Researcher: The target is a 2'-5' RNA ligase from Bacillota: MRDKFLCVMAQFDKETEEKLGRIYKQLLEAGFVGNQTPNLPYHITLGTFELEKENELKELLKKVASNTSKIQVTFNHIGLFGMEVLFAAPSVSHELLNIQENFNSSYANDLTWAPHATIIIDKPEVIQKAIPIVAQNFSSFSGYIESISLYEFWPTRFIVEEKLIH

The starting binder is a nanobody, numbered sequentially along its chain: EVQLQASGGGLVQAGGSLRLSCAASGSISDSYWMAWYRQSPGKERELVAKSNGGVKIYADSVKGRFTISNDAAKNTVDLQMNSLKPEDTAVYYCNAIHTWISSSSDSLDDVWGQGTQVTVSS

In silico complex, binder last:
């Protein structure tokens, strides 16, 4: 049985979402679908938590969002977790680190946060073929984190989204 | 942890219809990508259709003719095949793989049902 968990996500403005989506669209046009959870916006995961934290996290998201201006992010590289997760990655900034510090998580064996926006998740033999498509078409771009949200997995359940301030 | 049993294959004339069914032993909400693959003689196994959470993906060769759907009451993933052609002749396999988010530590090992033969005569 899969253990359920809560996930706090940084979400982007529309233009940034579209730029990330364009990368995935090139993969989809080449026949690569992946096994990532569908019906999610593109995001950077800020932390994961046990289900008992839901009410605490709802209040924390409100507090953090009401005190945080939207954050400029620059996606300047792509990366891999193993040969299974292909992502676009931002430069790390103080603003990005500061918002993440609110959401310390007990992610298994991960002692260091690596900010990333997942593009596709699949088996190694598939990702191996997807890399050159993404790499050949990738160039650096900037965007904005404009909200933070809370989800439960699985089944996927949207809980709340809180907009950052200007 | 999910186990799959595929059924519904058979012999059918070109232009006919057939419905394949894949029974799952556990809940198959959006926690799994469910898929149908097929393998024709002399060819590699290919994706026919894949679904999760209302998202449905089809191979170009079957778009408009095949429909993948979930039946929550029977806990099955079905493939409705219409306007069948001789080139649709293959062994059809049901597949499940966990839906992923990169923050999870789940395995990408998939599960396969036994194949069911579909033969389309001209």

Where do they meet?

Modeller: The binder's CDR1 lies against target W154, P155 and T156, and CDR2 against the target loop from V33 to N39. CDR3 reaches strand residues F5, V85 and F153, and forms salt bridges with target R2 and K123. All structures and outcomes here are model predictions, untested by experiment.

Researcher: Does S31L+S105M leave the binder binding better or worse than the starting baseline?

Modeller: Worse, by prediction. In CDR1, position 31 loses its backbone hydrogen bond to target R2 and its contact with W154. In CDR3, M105 finds target F81, but the binder shifts and its W33 and N52 leave target P38. The new contacts apparently cannot compensate.

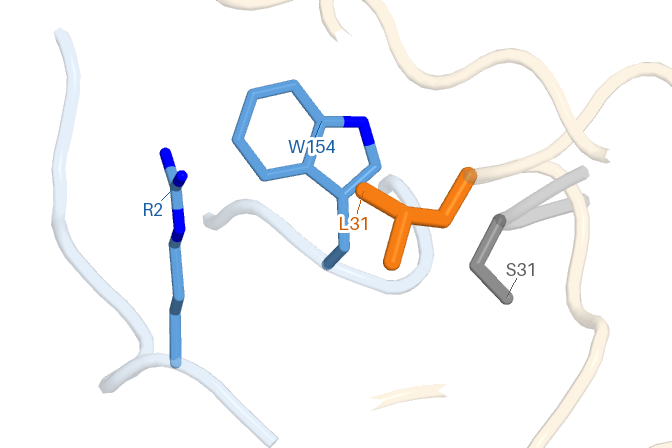
S31L beside target R2 and W154, with the old side chain gray, the new one orange and target residues blue. These views use one predicted model apiece and draw its polar contacts as dashes; the text counts only contacts that most of the models share.

Researcher: Does D30V+W100L+S102F+S103L favour binding or disfavour it?

Modeller: It is predicted to disfavour it strongly, and no reliable pose emerges. Binder D30 normally hydrogen-bonds to target T156, and S102 to target H116 and T118. Valine and phenylalanine side chains cannot do that, though neither can be blamed individually.

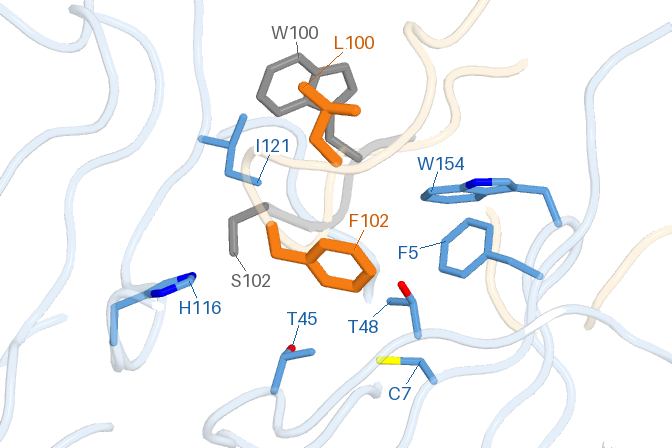
W100L+S102F among target F5, H116, I121 and W154.

Researcher: Does D30E+I97V weaken or strengthen the association?

Modeller: It weakens the modelled association greatly. Binder V97 still touches target N35. E30 keeps the hydrogen bond to target T156's backbone but loses the other bond and the packing against that residue. Glutamate preserves the charge, so its extra length may be the problem.

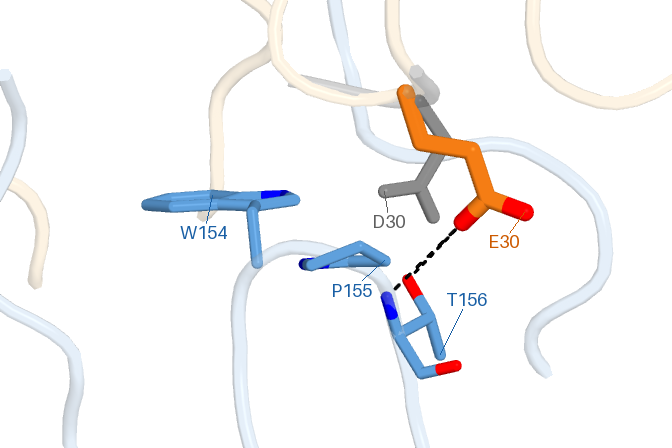
D30E beside target W154, P155 and T156.

Researcher: Does D30G+V55S leave binding unchanged?

Modeller: No, predicted binding drops sharply, with no dependable placement. Glycine removes the carboxylate facing target T156, while serine in CDR2 offers less nonpolar surface to target P38. Either could matter.

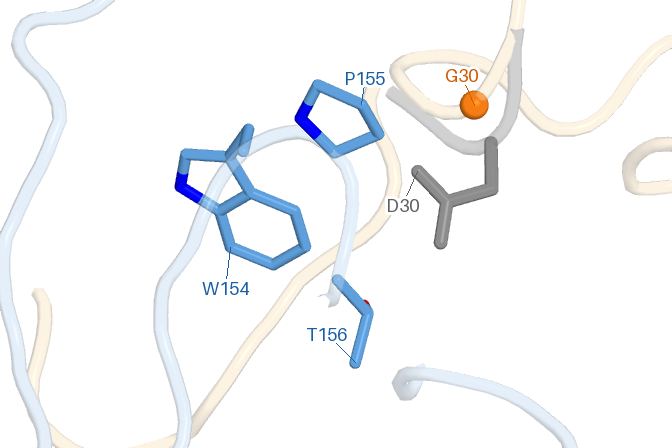
D30G near target W154, P155 and T156.

Researcher: Suppose I say W33Y+I97L+I101F+S103L would impair recognition. True?

Modeller: True, and severely, in the prediction; the binder's position becomes uncertain. Its W33 normally hydrogen-bonds to the backbone of target N35 and Q36, and its I101 nestles against target F5, F153 and W154. Different shapes may fit these places poorly.

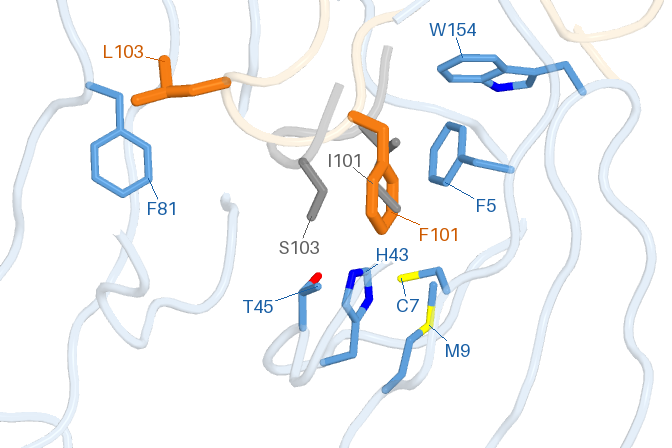
I101F+S103L among target F5, T45, F81 and W154.

Researcher: Your verdict on D30S+S102M+D106E+L108M: tighter, looser or the same?

Modeller: Much looser, as computed, and without a credible pose. The mutations alter the partners of target T156, H116, R2 and I121 all at once, so the cause cannot be separated.

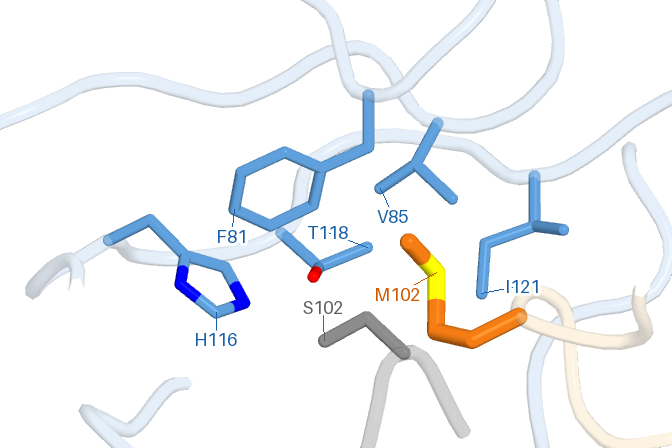
S102M near target V85, H116 and T118, with the mutant laid onto the earlier design's pose.

Researcher: Is S103P+L108I better or worse than the baseline?

Modeller: Better, by prediction, so it becomes the baseline. The contacts do not explain why. Binder P103 only grazes target H116, I108 keeps target E84 and D122 but loses I121 and K123, and binder S102 loses its bond to target T118. Proline may help by stiffening CDR3.

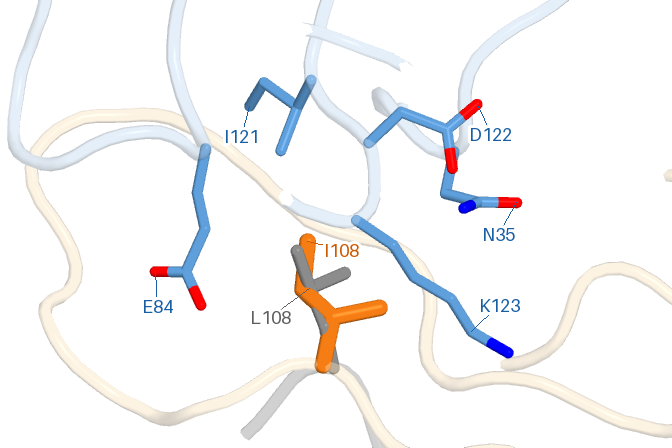
L108I beside target E84, I121, D122 and K123.

Researcher: Is D30L+S31N+S102Y+S107D favourable or unfavourable?

Modeller: Highly unfavourable in the model, which settles on no clear pose. Leucine cannot reproduce binder D30's hydrogen bonds, tyrosine may crowd target H116, and the new D107 could put a negative charge near target E84.

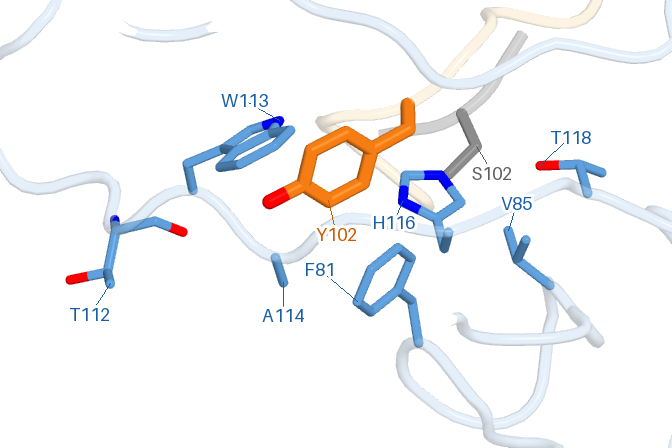
S102Y near target F81, V85, H116 and T118.

Researcher: Does S31R+S104M+S105G+I108M weaken or strengthen the association?

Modeller: It strengthens the predicted association, and all four carry forward. Binder M104 meets target L111, where serine had no lasting contact, and M108 recovers target I121 and K123. R31 stays against target W154, although several contacts with target R2 disappear. Flexible methionines may fill the surface better, and glycine may let CDR3 rearrange, but the credit belongs to the set.

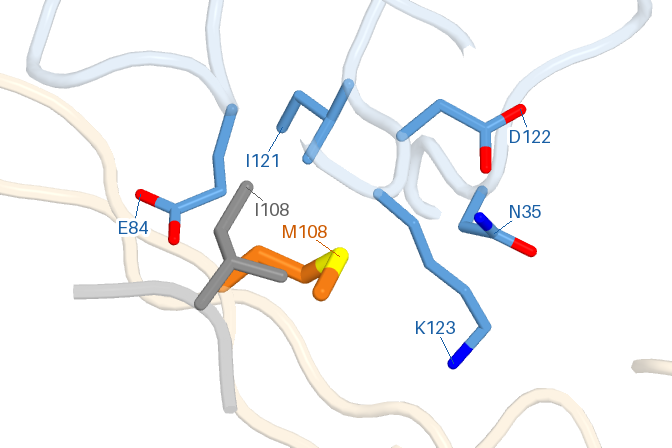
I108M beside target E84, I121, D122 and K123, with the old binder laid onto the new pose.

Researcher: Does binding stay the same with N52L+I97V?

Modeller: No, it is expected to fall. Binder L52 and V97 keep their target partners, P38 and N35. Elsewhere, binder T99 gains hydrogen bonds to the target's N35 loop, but D30 loses both of its bonds to target T156. That looks like a poor trade.

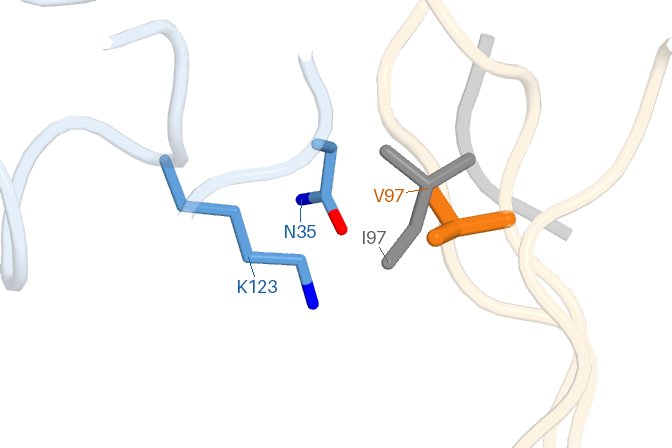
I97V beside target N35 and K123.

Researcher: R31A+N52Q+I57V+N95S would impair recognition. True?

Modeller: True, modelled recognition suffers badly. The first three positions keep their partners, and A31 even regains a backbone bond to target R2. However, S95 loses the hydrogen bond that asparagine makes to target K123 in the baseline, perhaps because serine is too short. Binder M108 also leaves target E84.

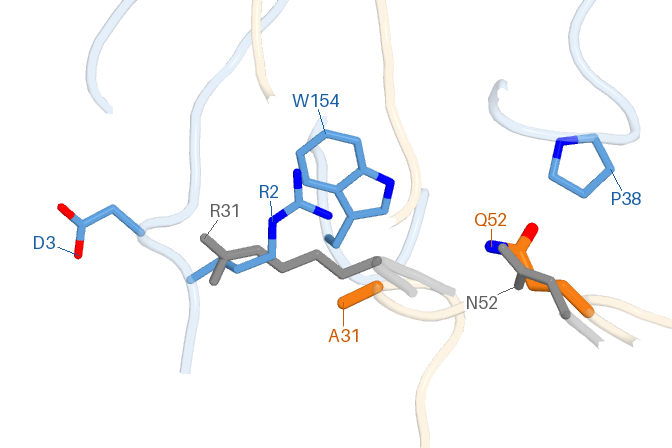
R31A+N52Q near target R2, D3, P38 and W154.

Researcher: And R31Y+N52S+V55T+S107Y: tighter, looser or the same?

Modeller: Far looser, by prediction. Binder Y31 and S52 only brush target W154 and P38. Y107 gains a hydrogen bond to target R2, but CDR1 loses target P155 and its bond to the backbone of T156, which probably matters more.

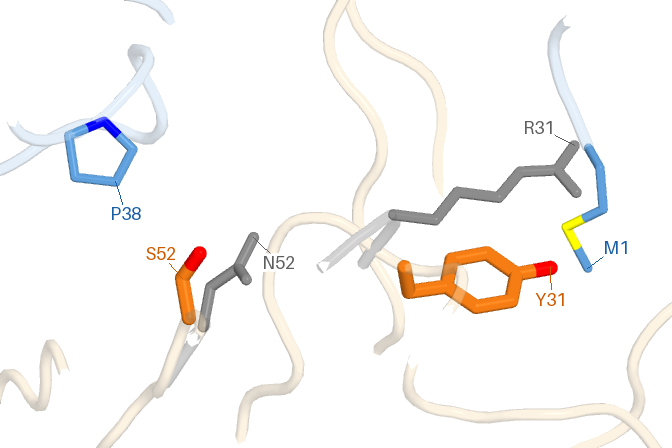
R31Y+N52S near target M1 and P38, with the old binder laid onto the new pose.

Researcher: Does S29L+T99N+P103G+D106N bind better or worse than the baseline?

Modeller: Much worse in the model, and the binder moves. In the current baseline, binder P103 rests on target T45 and G47 and forms a backbone hydrogen bond with A114, while binder D106 bonds to target H116 and T118. G103 and N106 keep none of this, suggesting that rigidity and charge help seat CDR3. L29 also leaves target P155, and N99 trades target I121 for T37 and W154.

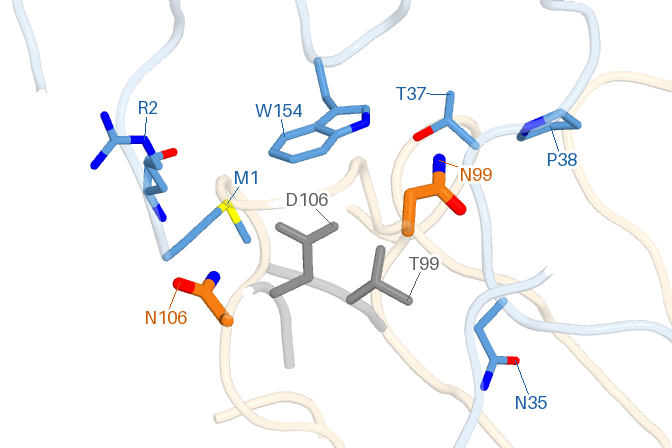
T99N+D106N near target M1, R2, T37 and W154, with the old binder laid onto the new pose.

Researcher: Does D30M+K50V+I101V+S102G favour binding or disfavour it?

Modeller: It heavily disfavours predicted binding, leaving no trustworthy pose. Binder D30 and K50 lose the groups that hydrogen-bond to target T156, G34 and N35, and V101 offers less bulk to target T45 and F153. Any of these could contribute.

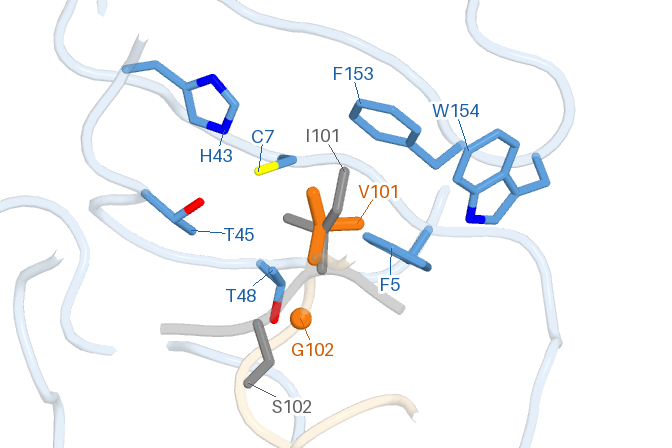
I101V+S102G among target F5, T45, F153 and W154.

Researcher: Does I57V+H98R weaken or strengthen the association?

Modeller: It strengthens it, as modelled, and both are kept. Binder V57 touches target V33 just as isoleucine does. R98 forms a salt bridge with target D3, where histidine had no stable partner. That long, positive side chain is the likelier cause, though it is not isolated.

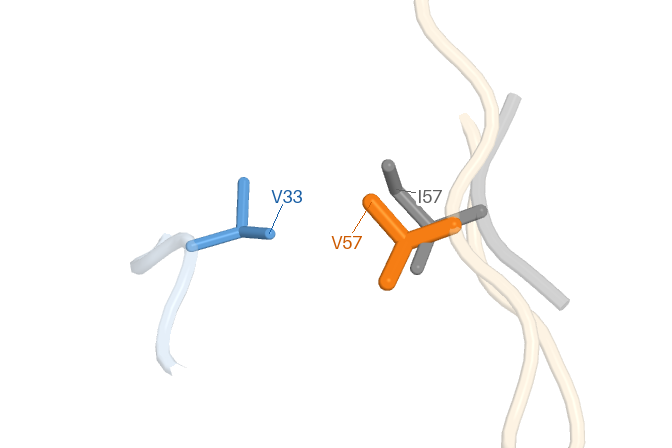
I57V beside target V33.

Researcher: Which design is best overall?

Modeller: This last one, S31R+I57V+H98R+S103P+S104M+S105G+L108M relative to the start. It is predicted to bind far better, with a confidently modelled interface.

Its sequence is: EVQLQASGGGLVQAGGSLRLSCAASGSISDRYWMAWYRQSPGKERELVAKSNGGVKVYADSVKGRFTISNDAAKNTVDLQMNSLKPEDTAVYYCNAIRTWISPMGDSMDDVWGQGTQVTVSS

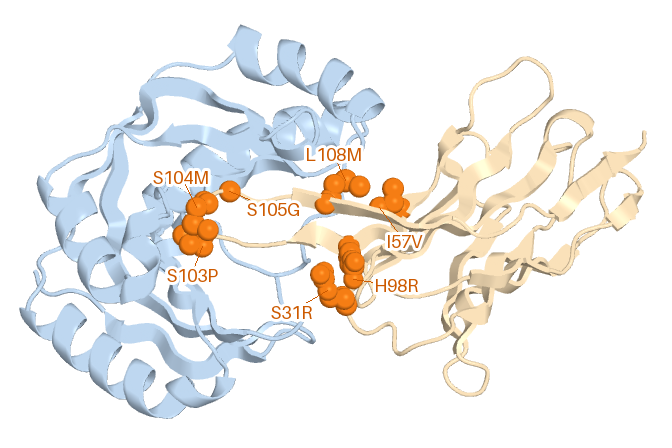
The whole final complex, with the target pale blue, the binder pale orange and side chains that differ from the start as orange spheres.

Researcher: So what does this target want from a binder?

Modeller: The predictions favour aspartate at binder position 30, hydrogen-bonded to target T156. Every mutant replacing it fares far worse, even with glutamate, although each carries other mutations too. They also favour complementary polar partners: binder R31 and R98 for target D3, N95 and D110 for target K123, D106 for target H116 and T118, and W33 and K50 for the target's N35 loop.

For packing, they favour binder I101 against target F153 and W154, proline at 103 against target T45 and G47, and methionines at 104 and 108 against target L111 and I121.

They argue against large side chains at binder 102, replacing N52 or I97, and stripping out hydrogen-bonding groups, though that evidence comes from combined mutations. New contacts elsewhere do not appear to repay loosening CDR1's hold on target P155 and T156.